# Fitting a minibinder to an AP2 domain-containing protein

How does a binder cover hydrophobic side chains when charged and polar groups lie right beside them? Nonpolar surface benefits from burial, while polar groups pay a price for losing water. This is the problem posed by our site on an AP2 domain-containing protein from unclassified Sarcina.

Target sequence: MTAKELQKYFKDHLVPSRLYNMKGGHHKNRICLGWDKNRQEWEVYYSEGKAKIGLMQFDNESEACQRMKEEVSTVMELIYGLKIVS

Starting minibinder, 92 residues: DRAAIFEKLKPAFYKLRDARRNKPNKSKESDSSRRFRLFIIALAALLEDPDEFFKHLDKFIENAEGLLDELLKDADPEEAKYIRAIREALLR

The predicted pose of the binder on its target:
């Protein structure tokens, strides 16, 4: 699974775009997928301004995307009661 | 009134978030710690938009009730104080 495929998955399942970001960086309140060029690792985290909360690191894009999908899906269930299938 | 819930909930939530923010993340996260983090994220998302907050409040309360009880089992004393305040605000 690539980041492009994951973004399409979120759009197809009507995940609010303000909930996530596919390009890393720092955001006010978003679940993020990013690339750490210093460590050569993919990152999944919740951005709270400059803070990266719950930072998880992966050697490959597919594992990072799968974890990002699980994180966003659980939040969607908590907020909306919606299950989005994997 | 729903506005009263929002006003009680916000201070307790921001204190809980700040307490969690000051803890370093470790390499391996338990299922309980993961659920705690995702609860924080979900509530933060709701509190950013009052219309979304009140639109989904009843569903969020249904989903959160058992989770709050589970979070209390693993919370430190400061976190537990704020979790109890959040529960009181939501379940009243």
């Amino acid at each position: 699974m690539t980041a492009k495929e994951l973004q399409k998955y979120f759009k197809d399942h009507l995940v609010p775009s303000r909930l996530y970001n596919m390009k890393g960086g720092h955001h006010k309140n978003r679940i993020c997928l990013g690339w750490d060029k210093n460590r050569q690792e993919w990152e999944v985290y919740y951005s709270e301004g400059k803070a990266k909360i719950g930072l998880m690191q992966f050697d490959n894009e597919s594992e990072a995307c799968q974890r990002m999908k699980e994180e966003v899906s659980t939040v969607m269930e908590l907020i909306y009661g919606l299950k989005i299938v994997s | 009134d729903r506005a009263a819930i929002f006003e009680k909930l916000k201070p307790a939530f921001y204190k809980l978030r700040d307490a969690r923010r000051n803890k370093p993340n470790k390499s391996k996260e338990s299922d309980s710690s993961r659920r705690f983090r995702l609860f924080i994220i979900a509530l933060a998302a709701l509190l950013e938009d009052p219309d979304e907050f009140f639109k989904h409040l009843d569903k969020f309360i249904e989903n959160a009730e058992g989770l709050l009880d589970e979070l209390l089992k693993d919370a430190d004393p400061e976190e537990a104080k704020y979790i109890r305040a959040i529960r009181e605000a939501l379940l009243r």

All structures and binding outcomes here are computed predictions, not measurements. Each design adds mutations to the current lead, initially the starting sequence. Target residues are always labelled as such, and all others belong to the binder.

## 1. L46M and H56K

The L46M and H56K design is predicted to bind worse than the current lead. M46 in helix 2 still rests against target I79, and K56 in helix 3 against target Y80. Elsewhere, E29 loses its salt bridge to target R67. That loss may matter, but neither mutation can be singled out.

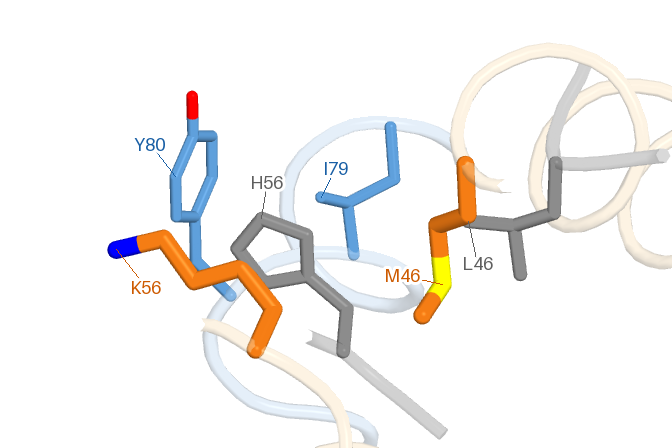
L46M and H56K beside target I79 and Y80, with old side chains gray, new ones orange and target residues blue. Dashes in these pictures mark polar contacts in a single prediction; some don't hold up in repeat predictions, and the text doesn't count them.

## 2. A42R and D49T

With A42R and D49T in the sequence, predicted affinity is far lower. A42 in helix 2 sits against target L78 and I79, while loop residue D49 only grazes target R18. The mutant cannot be placed reliably on the target. A long, charged arginine plausibly suits this hydrophobic spot poorly, though D49T may contribute.

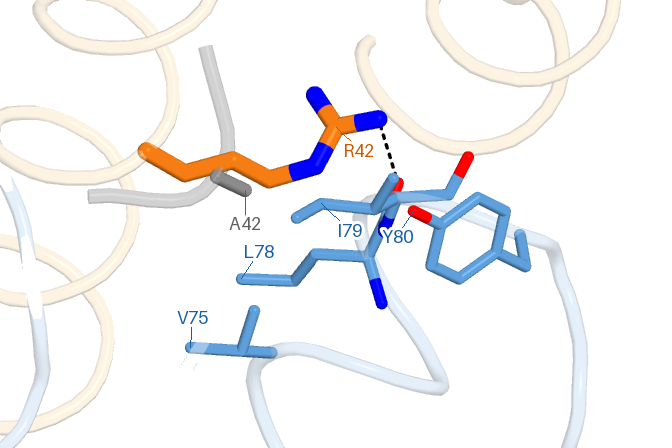
A42R with target V75, L78, I79 and Y80.

## 3. A42M and L67F

In the prediction, A42M with L67F strongly disfavors complex formation. Before mutation, L67 in helix 3 just brushes target L78. Again no dependable binding geometry emerges. Methionine is uncharged, so size could explain both results at position 42, but each comes with a second mutation.

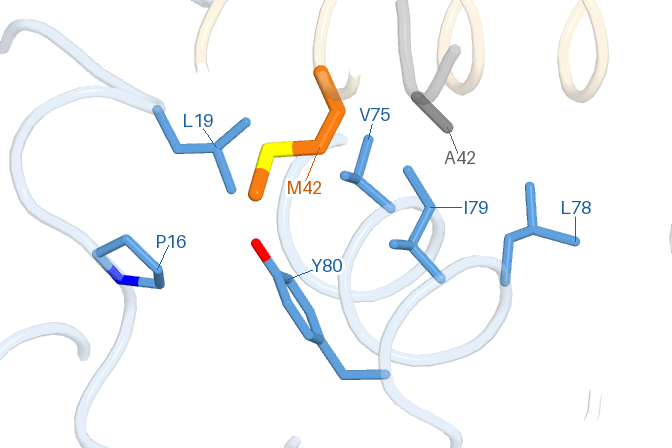
A42M with target P16, L19, V75, L78, I79 and Y80.

## 4. E48Q

Grafting E48Q onto the current lead leaves its modelled grip about the same. E48 in helix 2 forms a salt bridge with target R18 and a hydrogen bond with target N29, whereas glutamine keeps only the packing against the latter. Perhaps those polar bonds barely repay the cost of shedding water. The lead retains E48.

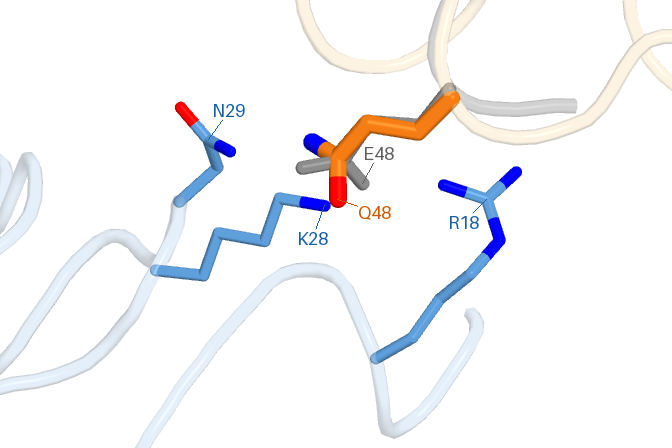
E48Q near target R18, K28 and N29.

## 5. R17A and F39Y

For R17A with F39Y, computed affinity is far below the current lead's. Alanine removes the helix 1 contact between R17 and target E48, while position 39 in helix 2 skims target L78 with either ring. R37, I41 and A42 also lose packing against target I53, V75 and L78, respectively, suggesting that helix 2 sits less snugly.

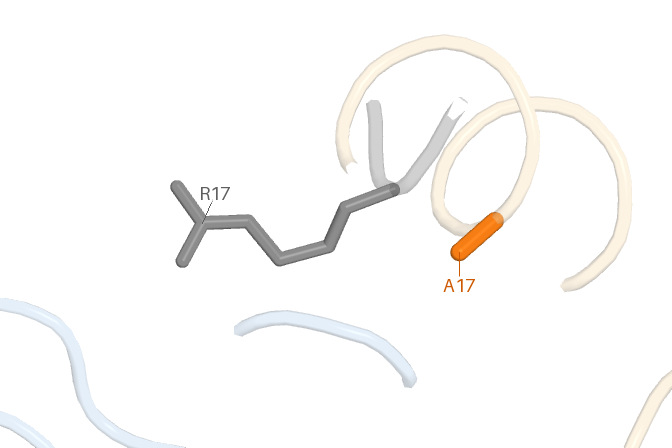
R17A, with the old binder laid onto the new pose and no target residue near enough to draw.

## 6. R34N and D49E

The R34N and D49E design is expected to bind more weakly than the current lead. R34 in helix 2 pairs with target E71 and hydrogen-bonds to target T74, despite the nearby positive charge of target R67. Asparagine trades all this for a hydrogen bond to target R67. E49 gains a salt bridge to target R18, apparently too little to compensate.

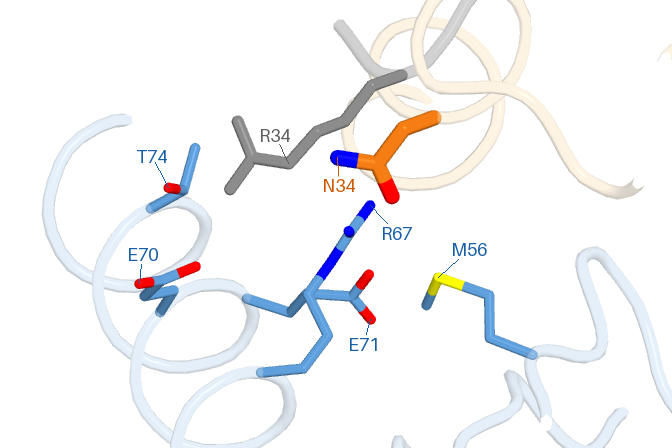
R34N with target M56, R67, E70, E71 and T74.

## 7. N25G and A45F

The N25G and A45F design is predicted to bind better than the current lead. A45 in helix 2 offers only a backbone hydrogen bond to target R18. Phenylalanine keeps it and lays its ring against target P16, R18, L19 and I79. Loop position 25 makes no lasting contact in either form, so nonpolar burial by F45 is the likelier cause, although it is not tested alone. Both mutations are carried forward.

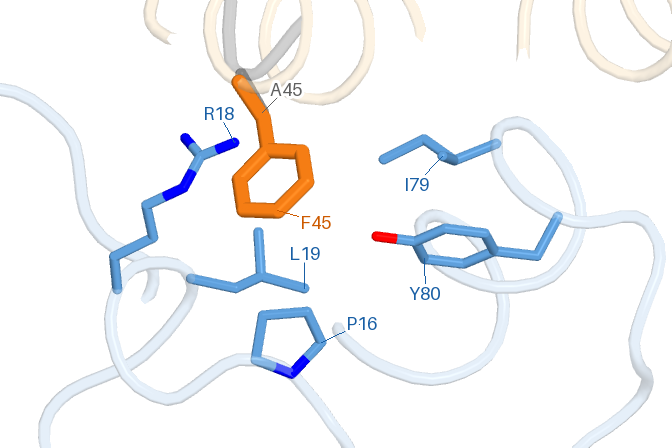
A45F with target P16, R18, L19, I79 and Y80.

## 8. I41F

Once I41F is in the sequence, predicted affinity is higher. Isoleucine at this helix 2 position touches target I31, Y46 and V75. Phenylalanine keeps these partners, reaches target L19, N29 and R30, and adds a backbone hydrogen bond to target N29. The ring probably fills space that isoleucine leaves open.

Nearby, R37 and L38 gain packing against target Y46, and F60 against target L78, while L38 leaves target V75 and E48 loses its hydrogen bond to target N29. I41F joins the current lead.

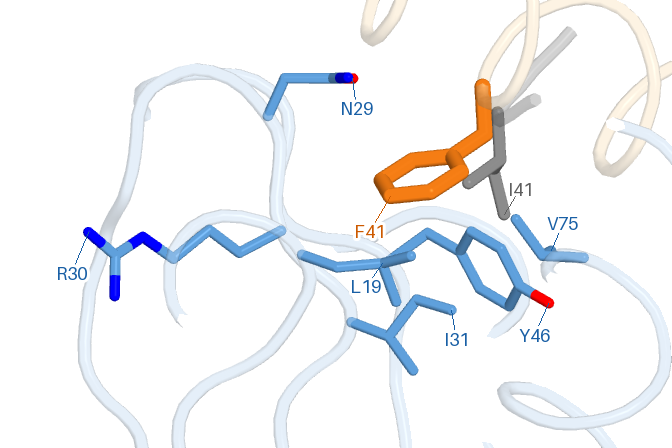
I41F with target L19, N29, R30, I31, Y46 and V75.

## 9. H56D

Relative to the current lead, H56D is predicted to strongly disfavor complex formation. Aspartate still touches target Y80, but F41 loses its backbone hydrogen bond and R37 leaves target I53, despite new polar contacts from R17 and R34. Designs with either lysine or aspartate here fare worse, which suggests that the target tyrosine prefers histidine's ring to a charge of either sign.

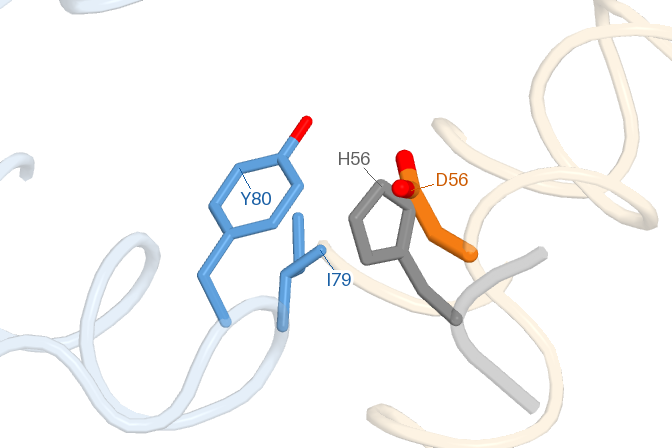
H56D beside target I79 and Y80.

## 10. A44Q and D76S

Adding A44Q and D76S greatly loosens the current lead's modelled grip. A44 in helix 2 scarcely reaches target N29, whereas glutamine hydrogen-bonds to target N29 and Y46. However, the backbone bond between F41 and target N29 disappears, so the new bonds may come at the expense of fit. Loop position 76 has no persistent target contact before or after.

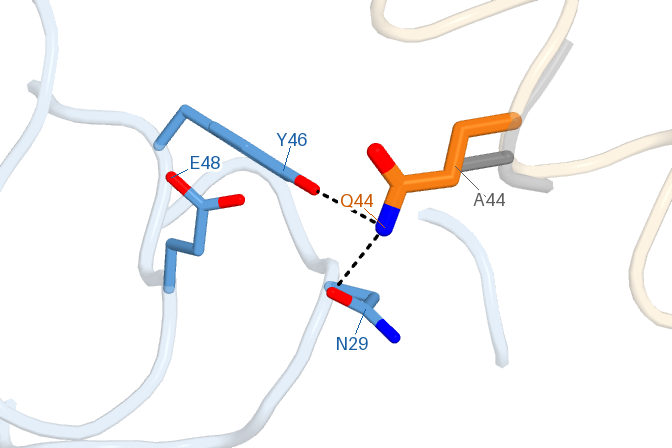
A44Q with target N29, Y46 and E48.

## 11. A44Q and R92N

For A44Q with R92N, computed affinity is far lower than the current lead's. Q44 presses against target N29 and hydrogen-bonds to it, as does E48, while F41 again loses its backbone bond. Neither residue at the C-terminal position 92 engages the target steadily, so suspicion falls on glutamine.

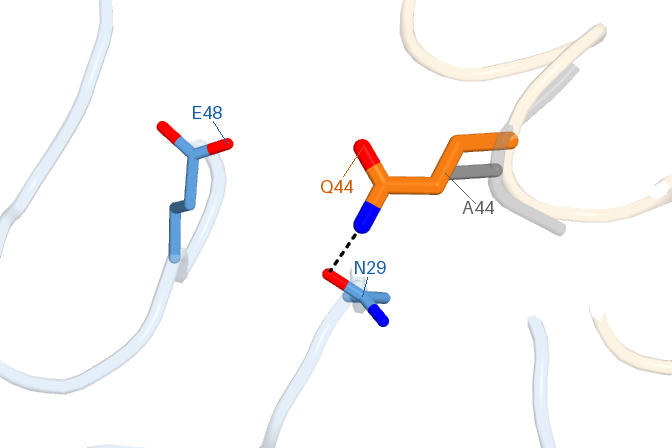
A44Q with target N29 and E48.

## 12. A44Q

A44Q alone is expected to give much weaker binding than the current lead. Glutamine once more bonds to target N29 while F41 lets go of its backbone bond, and a new salt bridge from D49 to target R18 brings no rescue. A44Q is thus sufficient for the predicted loss, probably because it crowds a spot where alanine fits.

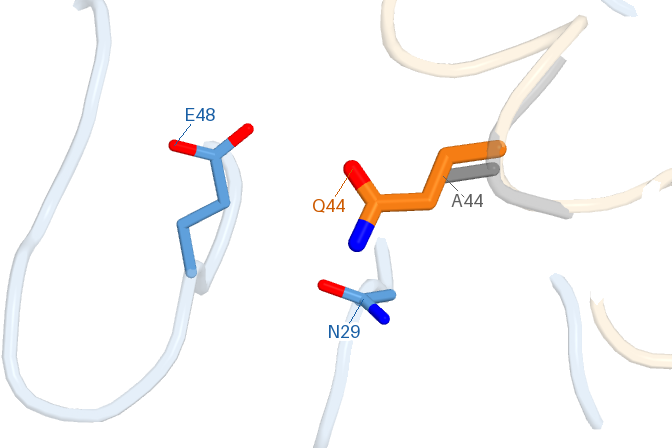
A44Q beside target N29 and E48.

## 13. E29D and A64D

The E29D and A64D design is predicted to bind far worse than the current lead. Loop position 29 merely shifts a glancing contact from target G54 to target R67. Position 64 in helix 3 stays at the edge of target L78, but L67 loses its packing on that leucine. A carboxylate beside this hydrophobic patch is a plausible, though unisolated, cause.

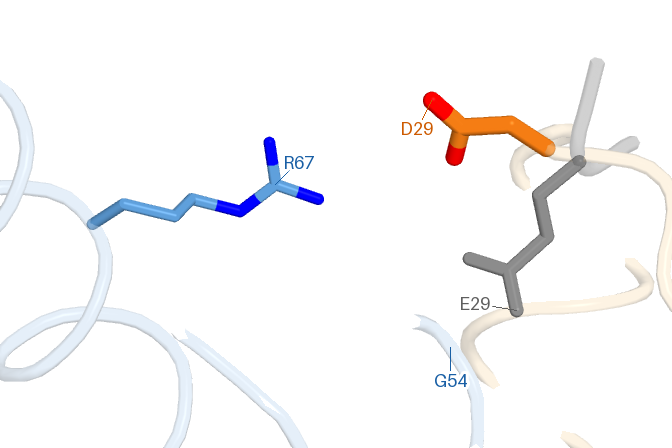
E29D with target G54 and R67.

## 14. E29H and N63I

With E29H and N63I in place, predicted affinity is lower. H29 only brushes target L55 and M56. N63 in helix 3 hydrogen-bonds to the backbone of target E77 and L78, near the end of a helix. Isoleucine preserves the packing on target L78, but its side chain cannot make those bonds, which may explain the decline.

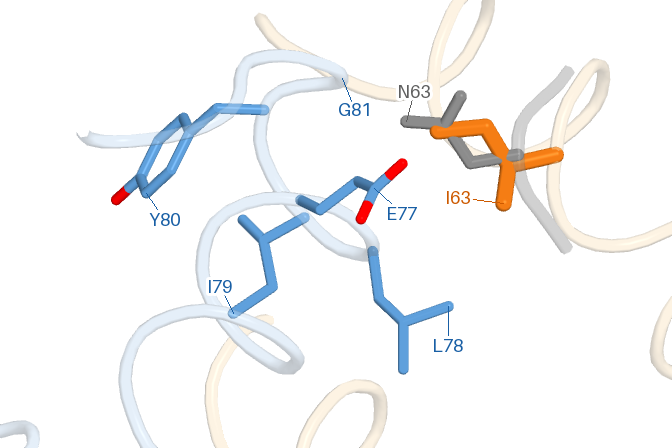
N63I with target E77, L78, I79, Y80 and G81.

## 15. K15G

In the prediction, K15G strongly disfavors complex formation. Neither residue at this helix 1 position holds a target contact, so direct interactions do not explain the result. Glycine tends to destabilize helices, and the effect may be indirect: among other shifts, R37 and L38 leave target Y46, and F41 loses its backbone bond.

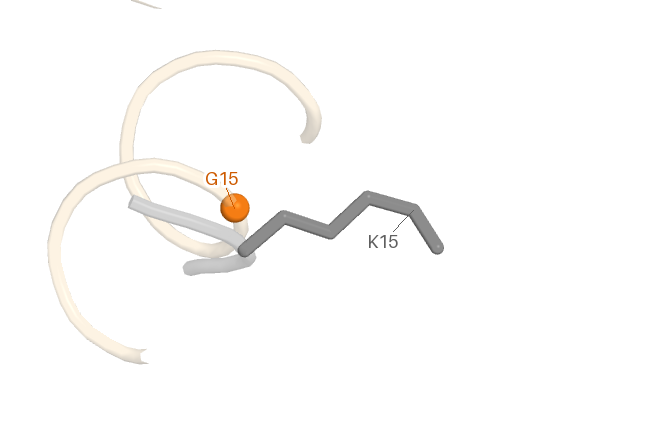
K15G, with no target residue close enough to draw.

## 16. F60V

Introducing F60V greatly loosens the current lead's modelled grip. F60 in helix 3 leans on target L78, which the shorter valine no longer reaches. A42 also loses target L78, F45 loses target P16, and F41 loses its backbone bond. The ring therefore seems to support helix 2 as well as touching the target.

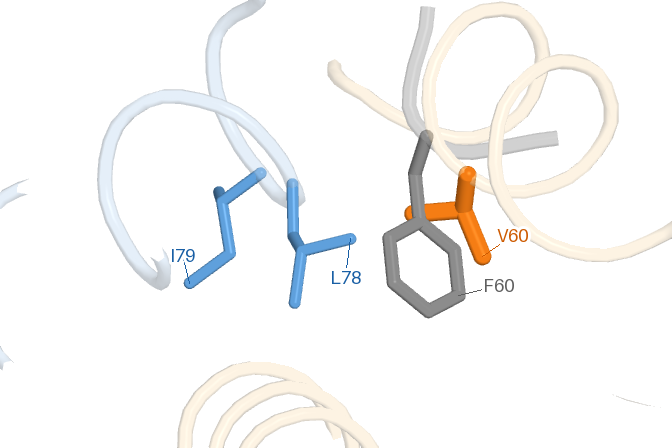
F60V beside target L78 and I79.

## 17. D76S

For D76S, computed affinity is similar to the current lead's. Neither aspartate nor serine in this loop makes a stable target contact, consistent with A44Q driving the loss in design 10. The mutation is not kept.

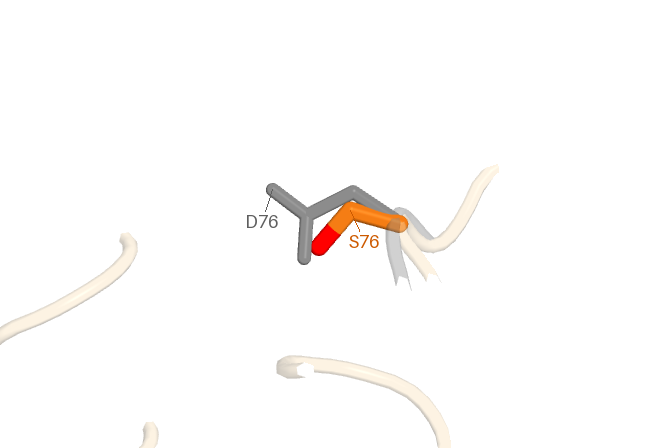
D76S, with no target residue within drawing range.

## What this target wants from a binder

The best design overall is design 8, which carries N25G, I41F and A45F and is predicted to bind far better than the start.

Final sequence: DRAAIFEKLKPAFYKLRDARRNKPGKSKESDSSRRFRLFIFALAFLLEDPDEFFKHLDKFIENAEGLLDELLKDADPEEAKYIRAIREALLR

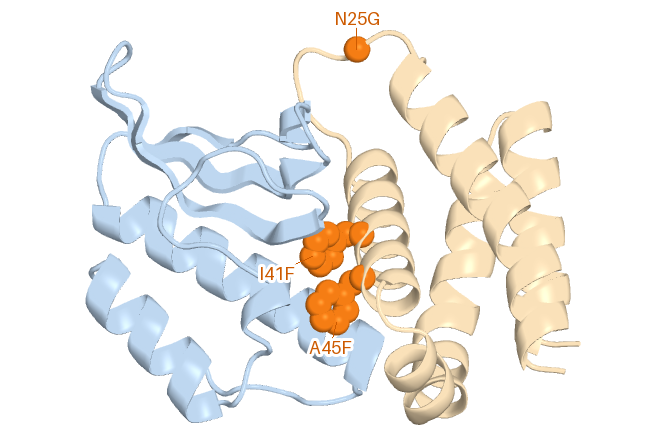
The final complex, with the target pale blue, the binder pale orange and side chains that differ from the start as orange spheres.

The predictions favor an aromatic center on helix 2, with F41 against target L19, I31, Y46 and V75, and F45 against target P16, L19 and I79. Beside these rings they favor a small alanine at 44 and probably at 42. On helix 3, they favor the large F60 against target L78, the H56 ring against target Y80 and, less certainly, the N63 amide bonding to the target backbone.

Around this center, the favored design keeps R17 and R21 at target E48, and R34 and R37 at target E71, although none of these arginines is tested alone. The binder's E48 salt bridge appears dispensable.

The predictions argue against bulk at 42 or 44, a smaller residue at 60, aspartate at 56 and perhaps 64, and glycine at 15 in helix 1. Extra polar bonds do not ensure better predicted binding, and many of the poorest designs gain some while losing the backbone bond between F41 and target N29.